# Tuning a minibinder against a dual specificity phosphatase

The binder covers a surface made mostly of loops, where acidic side chains lie near an exposed arginine and several hydrophobic residues. This surface belongs to a dual specificity protein phosphatase family protein from Betaproteobacteria, and the sequence shown may be one domain of it.

Target: MSLKTVIFMGRIEAEAEPARSDWAVISLSEWGSETAKLKDGWYAVLRQEFHDIDQEMPDEPYVLFSEDQAREMIRFVETVEANGIDGILVHCRAGISRSAAVAKWIAGRYDLPFPEGYSLYNKHVFRVLLSAENL

Starting binder, 88 residues: DPYAETPEWIKFAHERVIESIALDFRDRGLINLSDEEIEELRDEIAAAMVDNGLSYDEVFDRVAERLGSEDLARRFLRRLKFILGRAQ

Computed backbone of the complex, before any changes:
């Protein structure tokens, strides 16, 4: 049994999405912001908080995606895949950069479709996931 | 392909990211803009950049006027550039 689908979207769309008991959600928010109000009934939900940046900005209170967050995310994805779920929904606030990077990593890991030529994914998030998956 | 980077999707991406940064600035207490004012900022700057091809430098004064500060405009546009400009 293998994972069949990964999609990414914004918070507004994810909150409206009817829950699917054979799908997991990765819910990304900004640090200190209100989390997404997802419908009840998803197989599992991982929640993480980090900003949509690709390097430290010392004069701003932004939180960069970390190796610890990457390892937690990889364990989550491996666990839900091992339990035979059909799909993973990834969302962030805008649905453009952070969630796309995670979805791109999942798609590459499990040989799933990802939009050819999509260039707006957060490069730091993607690189950290690639680095961490080999540990 | 619903994620193809058509002109329409690129404009949508600009709108979503602009709004997201403005909401974060408001959550942090840096600006007082209402939801309507954030929507107006979003629509104006996305159209200027995508429909009219204006650069970050060319939209600076408009952003500064709407945010009420050149410092806030600089910080806003730096973040926008990191998110969207890395694709270019």
């Amino acid at each position: 049994m293998s994972l069949k689908t990964v999609i990414f979207m914004g918070r507004i769309e994810a909150e409206a999405e009817p829950a699917r008991s054979d799908w997991a959600v990765i819910s990304l928010s900004e640090w200190g912001s209100e989390t997404a109000k997802l419908k009840d009934g998803w197989y599992a939900v991982l929640r993480q908080e980090f900003h949509d940046i690709d390097q430290e900005m010392p004069d701003e209170p932004y939180v960069l995606f970390s190796e610890d967050q990457a390892r937690e995310m990889i364990r989550f994805v491996e666990t839900v895949e091992a339990n035979g779920i059909d799909g993973i929904l990834v969302h962030c606030r805008a649905g453009i950069s952070r969630s796309a990077a995670v979805a791109k990593w999942i798609a590459g890991r499990y040989d799933l479709p990802f939009p050819e030529g999509y260039s707006l994914y957060n490069k730091h998030v993607f690189r950290v996931l690639l680095s961490a998956e080999n540990l | 392909d619903p994620y193809a980077e058509t002109p329409e999707w690129i404009k949508f991406a600009h709108e979503r990211v602009i709004e997201s940064i403005a909401l974060d600035f408001r959550d942090r207490g840096l600006i007082n803009l209402s939801d309507e004012e954030i929507e107006e900022l979003r629509d104006e700057i996305a159209a200027a950049m995508v429909d009219n091809g204006l650069s970050y430098d060319e939209v600076f004064d408009r952003v500064a006027e709407r945010l009420g500060s050149e410092d806030l405009a600089r910080r806003f546009l730096r973040r926008l550039k990191f998110i969207l400009g890395r694709a270019q």

All structures and binding changes here are computed, not measured.

At the start, binder helix 1 runs past target I96, A94 and R93 toward target Y62, while helix 4 faces the acidic target loop from D52 to Y62. Each step modifies the baseline, the best design so far. Residues belong to the binder unless marked as the target's.

## Step 1

The A13→F/R16→D/D24→L variant is predicted to bind far worse than the start. It has no reliable docked structure, so only the old contacts offer clues. In helix 1, A13 rests on target I96, R16 forms a salt bridge with target E13, and D24 grazes target Y62. Charge reversal or crowding could be responsible.

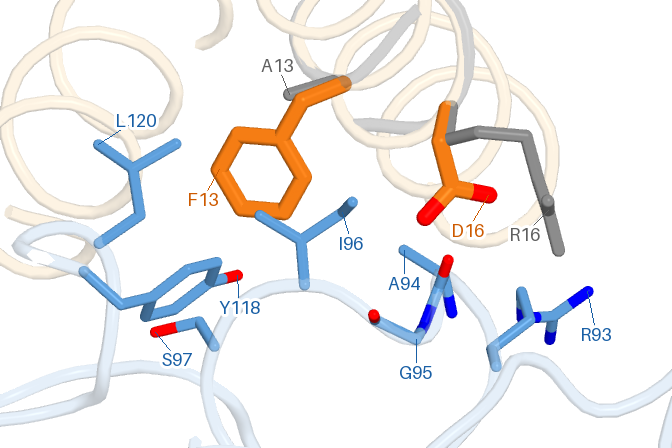
R16→D and A13→F overlaid on the earlier pose, with old side chains gray, new ones orange and target residues, including R93, A94 and I96, blue. Dashes in these pictures mark polar contacts in a single prediction; the text goes by what most predictions agree on, which may be fewer bonds.

## Step 2

The thing to know about I10→V/L23→S is that it leaves predicted binding about the same. Position 10 makes no lasting target contact, and either residue at 23 only brushes target R93. R86 loses its hold on target D54 without evident cost. The baseline stays.

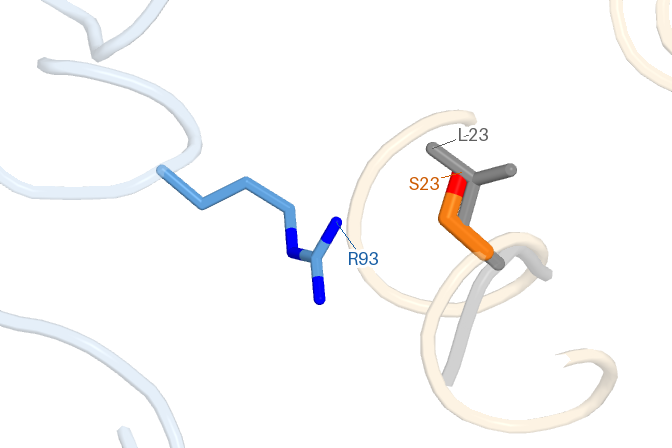
L23→S beside target R93.

## Step 3

If L23→M/R28→E/R75→F is made, binding is expected to be far poorer. Both arginines originally pair with target E60. The variant cannot be placed with confidence, but removing these positive charges and adding a negative one beside an acidic loop is a plausible cause.

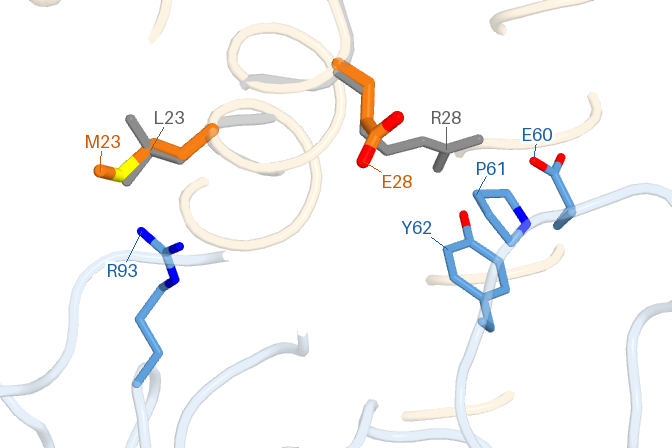
R28→E and L23→M overlaid on the earlier pose, with target E60, P61, Y62 and R93.

## Step 4

D24→M raises a flag: a large predicted affinity loss. D24 only skims target H51 and Y62, and the variant has no trustworthy pose, so contacts do not explain the result. Even a lightly engaged position can be sensitive to substitution.

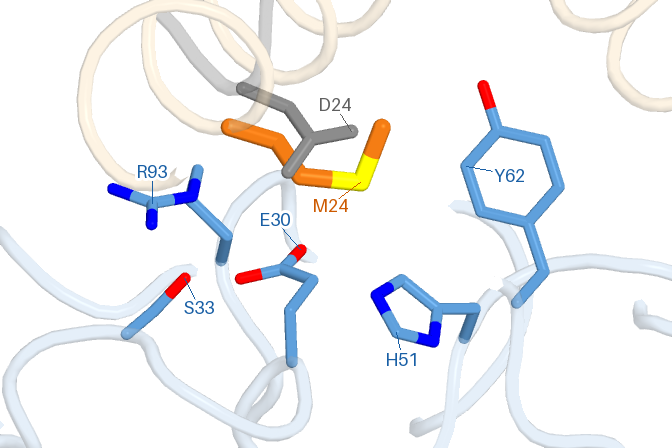
D24→M among target E30, H51, Y62 and R93.

## Step 5

The predicted effect of R79→K is that binding gets stronger. On helix 4, arginine lies against target Y62, whereas lysine touches target I53 as well. Nearby, R78 gains a salt bridge to target E60, and F82 exchanges target M57 for I53. The slimmer side chain may let the helix settle while keeping its charge. K79 joins the baseline.

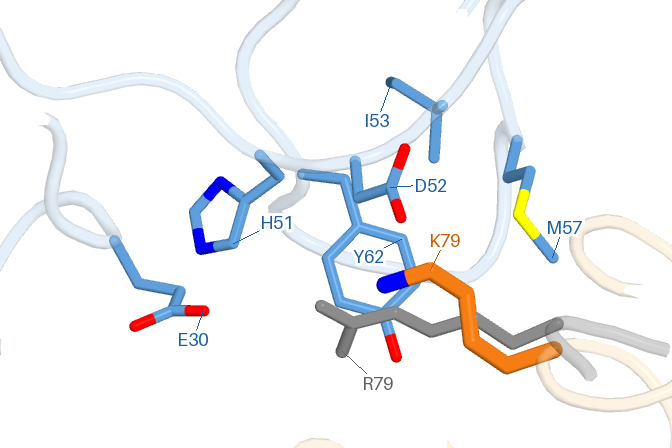
R79→K with target D52, I53, M57 and Y62.

## Step 6

In modelled binding, W9→I/R16→F falls far behind the baseline. W9 normally spreads over target I96, Y118 and L120, while R16 binds target E13 and the backbone of target A94. No dependable pose emerges; losing either the broad ring or the polar anchor could account for that.

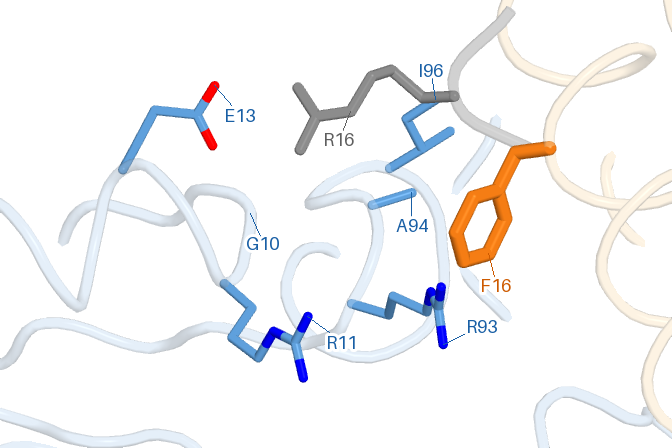
R16→F near target E13, A94 and I96.

## Step 7

The R75→K/I83→T variant is computed to bind far worse. K75 keeps the salt bridge to target E60, and T83 still touches target D52, adding a hydrogen bond to its backbone. Elsewhere, however, F82 loses target D54, R86 loses target D52 and D27 loses target S33. The cost may lie in these indirect changes.

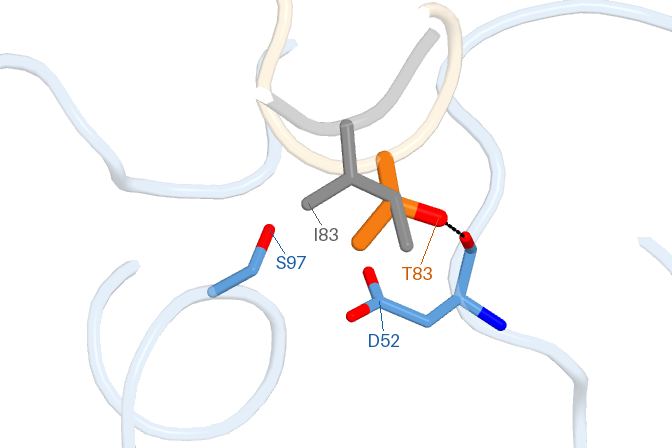
I83→T beside target D52 and S97.

## Step 8

The point about R78→E/F82→M is that it strengthens the predicted interaction. M82 keeps phenylalanine's contacts with target I53 and D54 and also reaches target M57, perhaps because a flexible chain follows the loop better. E78 still touches target M57 but gives up salt bridges to target D59 and E60. Neither substitution can be credited alone, and both enter the baseline.

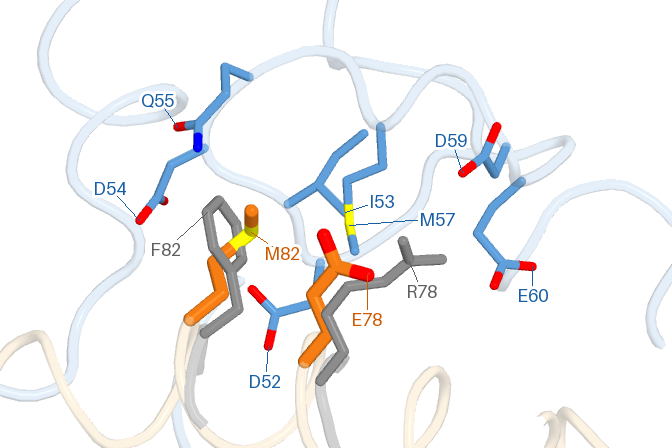
F82→M and R78→E with target I53, D54, M57, D59 and E60.

## Step 9

With R16→H/K79→L/I83→K, binding is expected to be far poorer. H16 stays against target A94 and I96 but loses the backbone hydrogen bond and the bridge to target E13. L79 trades target D52 and I53 for M57, while K83 forms a salt bridge with target D52. A13 and V17 also leave target I96, suggesting that helix 1 loosens.

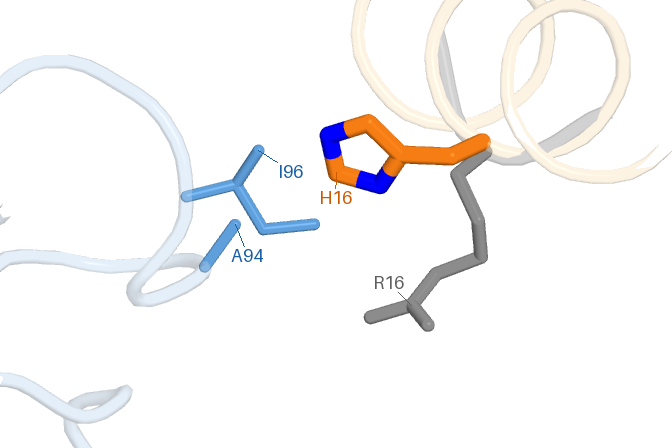
R16→H near target A94 and I96, with the old binder overlaid on the new pose.

## Step 10

S20→D/E39→K/A64→K is flagged for a predicted affinity gain. S20 simply rests against target R93 and A94, whereas D20 adds a salt bridge and a backbone hydrogen bond to that arginine, despite the like charge of nearby target E30. D24 also gains a hydrogen bond to target Y62. Positions 39 and 64, on helices 2 and 3, make no steady contact, so D20 is the likeliest contributor, though it is not tested alone. All three carry forward.

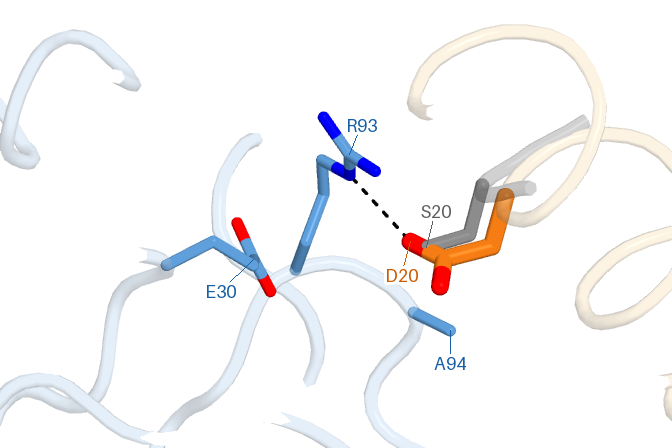
S20→D with target E30, R93 and A94.

## Step 11

The expected effect of R16→I is that binding gets weaker. Isoleucine touches target A94 but cannot hydrogen-bond to its backbone through the side chain or pair with target E13, and contact with target I96 goes too. This lone substitution suggests that arginine's reach and polar tip supply something a short hydrophobic group cannot.

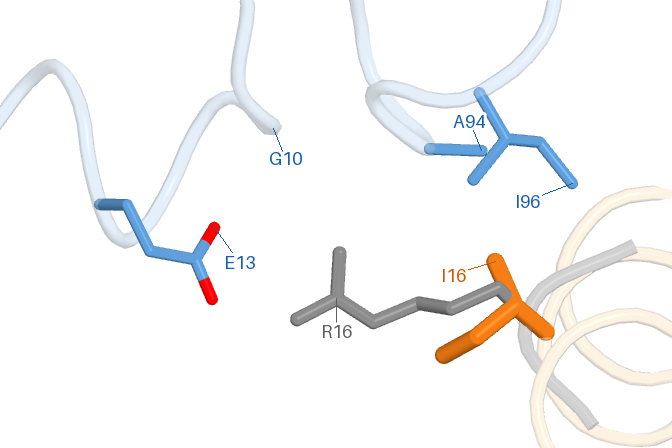
R16→I near target E13, A94 and I96.

## Step 12

In predicted binding, F25→E/R28→Y/E78→S is a large setback from the baseline. Y28 retains contact with target P61 and Y62 and adds target H51, but forfeits the salt bridge to target E60. E25 hydrogen-bonds to target Y62 yet brings negative charge near that same E60, and S78 leaves target M57. Poorer charge matching may outweigh the new hydrogen bonds.

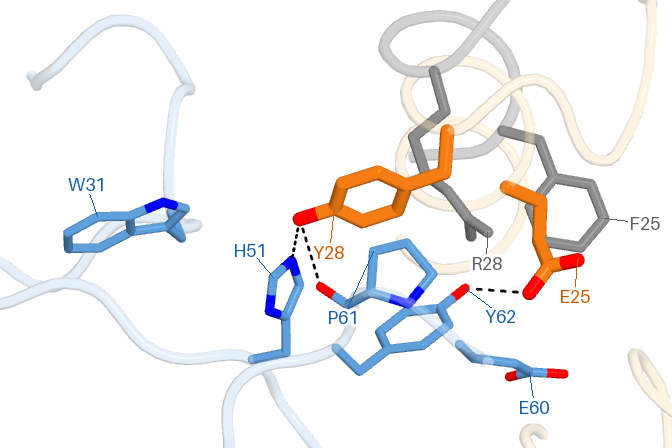
R28→Y and F25→E with target H51, E60, P61 and Y62.

## Step 13

The E5→R/R16→L/I83→K variant is modelled to bind worse. In the opening loop, R5 loses glutamate's hydrogen bond to the backbone of target S119, and in helix 1, L16 keeps only target I96. K83 bridges to target D52 and D54 and hydrogen-bonds to target S97, apparently without making up for those losses.

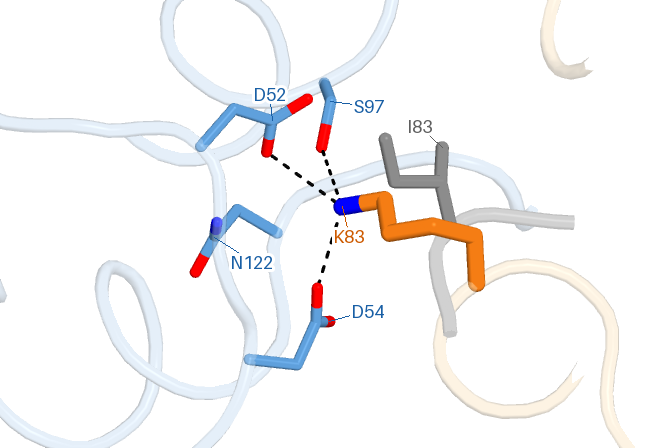
I83→K among target D52, D54, S97 and N122.

## Step 14

What matters about E5→I/D24→A is that it greatly weakens the predicted interaction. Both substitutions remove hydrogen bonds, E5's to the backbone of target S119 and D24's to target Y62. D20 also loses its backbone bond to target R93. Step 4 makes position 24 a suspect, although E5 may matter too.

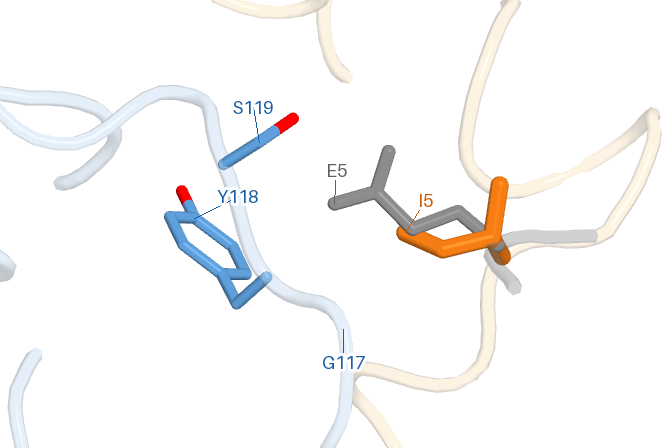
E5→I beside target G117, Y118 and S119.

## Step 15

If D27→E/K79→Y/L84→S is made, computed binding is far poorer. E27 preserves the links to target S33 and R93. Y79 keeps target Y62 and adds target I53 and the backbone of target D52, while S84 loses a glancing touch on target L120. These contacts hardly explain the drop; losing lysine's charge or leucine's support of the fold might.

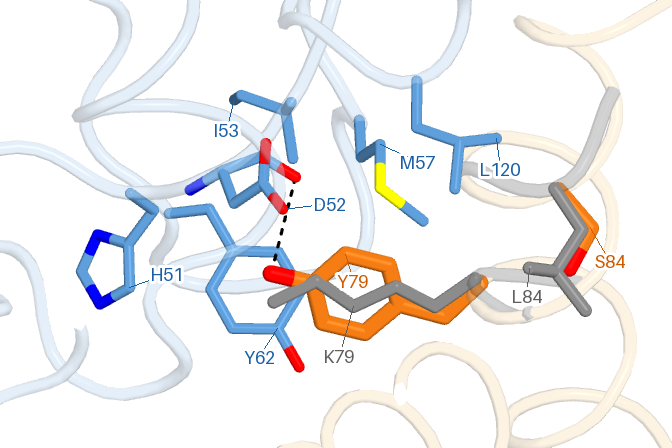
K79→Y and L84→S with target D52, I53, Y62 and L120.

## Step 16

E78→D registers as a possible neutral change in predicted affinity. The shorter acid no longer reaches target M57, which suggests that this contact contributes little. The baseline keeps E78.

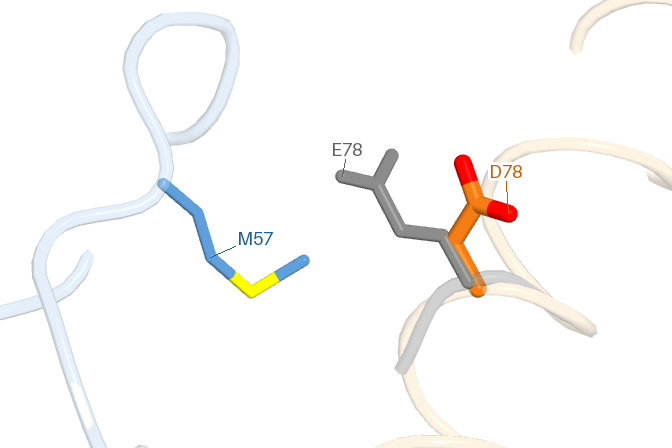
E78→D beside target M57.

## Step 17

The modelled effect of K79→F/R86→V is that binding gets much weaker. In the baseline, R86 bridges target D52 and D54, hydrogen-bonds to target S97 and lies against target L120, N122 and K123. Valine keeps none of this. F79 holds target Y62 and adds target M57, but both substitutions strip positive charge from beside the acidic loop, and either could contribute.

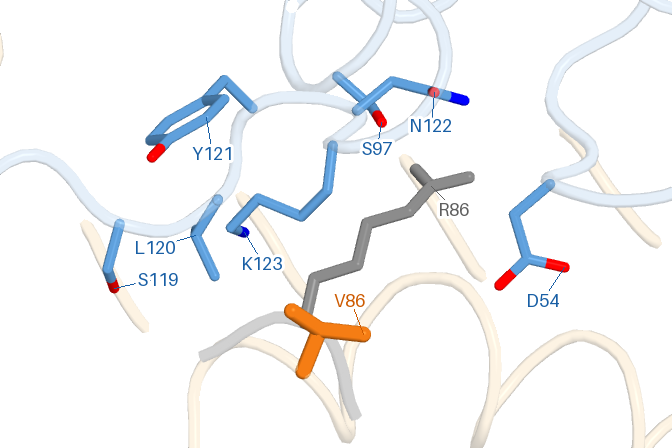
R86→V with target D54, S97, L120, N122 and K123.

## Step 18

For predicted binding, F12→Y/D27→E/A87→L is neither a gain nor a loss. Y12 covers target I96 as phenylalanine does, E27 retains target S33 and R93, and L87, near the chain's end, settles against target L120 without evident benefit. The baseline stays. Tolerance of E27 here points to the other substitutions as the trouble in step 15.

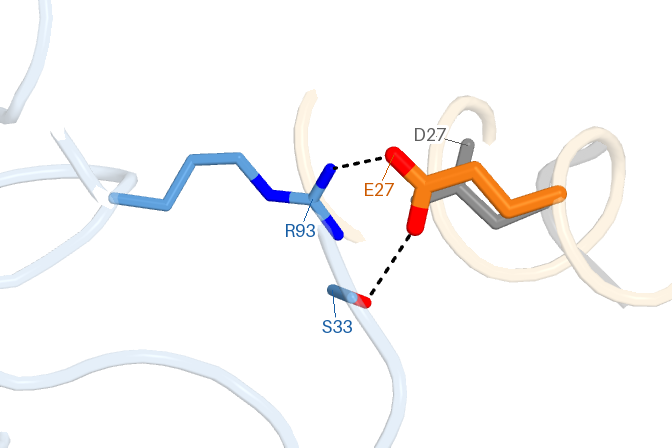
D27→E with target S33 and R93.

## Step 19

The R16→N/D20→I/L84→Y variant is predicted to bind far worse. N16 only grazes target A94 and I96, losing the bridge to target E13. I20 touches target R93 but cannot pair with its charge, and Y84 finds no steady partner. Losing these helix 1 salt bridges probably explains much of the decline.

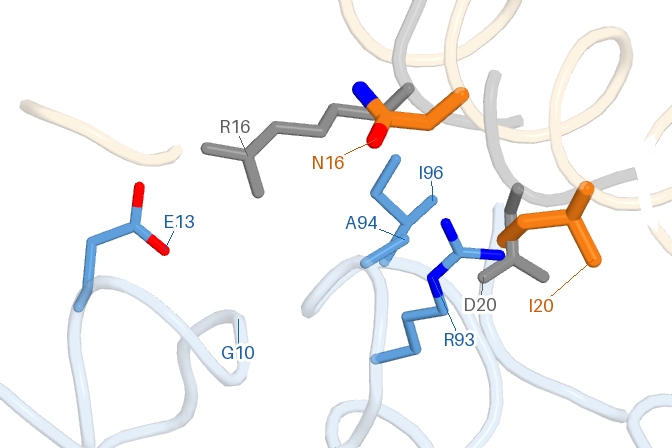
R16→N and D20→I near target E13, R93, A94 and I96.

## The resulting design

The best design is the baseline from step 10, carrying S20→D/E39→K/A64→K/R78→E/R79→K/F82→M. It is predicted to bind far better than the start, with a confidently modelled interface.

Final binder: DPYAETPEWIKFAHERVIEDIALDFRDRGLINLSDEEIKELRDEIAAAMVDNGLSYDEVFDRVKERLGSEDLARRFLEKLKMILGRAQ

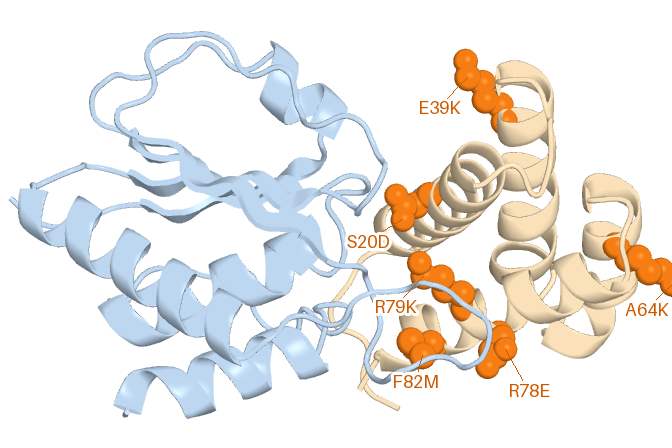
The final complex, with the target pale blue, the binder pale orange and side chains that differ from the start as orange spheres.

## What this target wants from a binder

On helix 1, the predictions favor well-placed charges beside a hydrophobic patch. Arginine at 16 reaches target E13 and the backbone of target A94, and aspartate at 24 hydrogen-bonds to target Y62; single substitutions support keeping both. Evidence from combined substitutions favors acids at 20 and 27 around target R93, and arginine at 28 facing target E60. F12, A13 and V17 cover target I96, while W9 lies on target Y118 and L120.

On helix 4, the predictions favor lysine over arginine at 79, against target Y62. The best design also places flexible methionine at 82 against target I53 and M57, isoleucine at 83 against target D52, and arginines at 75 and 86 toward the target's acids, though none of these is tested alone. Position 78 accepts either acid, and conservative changes at 12 and 27 appear tolerated.

The predictions argue against replacing R16, making position 24 hydrophobic, or removing positive charge from 28, 79 or 86. They also caution against judging a substitution by its new contacts alone, since several variants gain hydrogen bonds or salt bridges and still lose predicted affinity.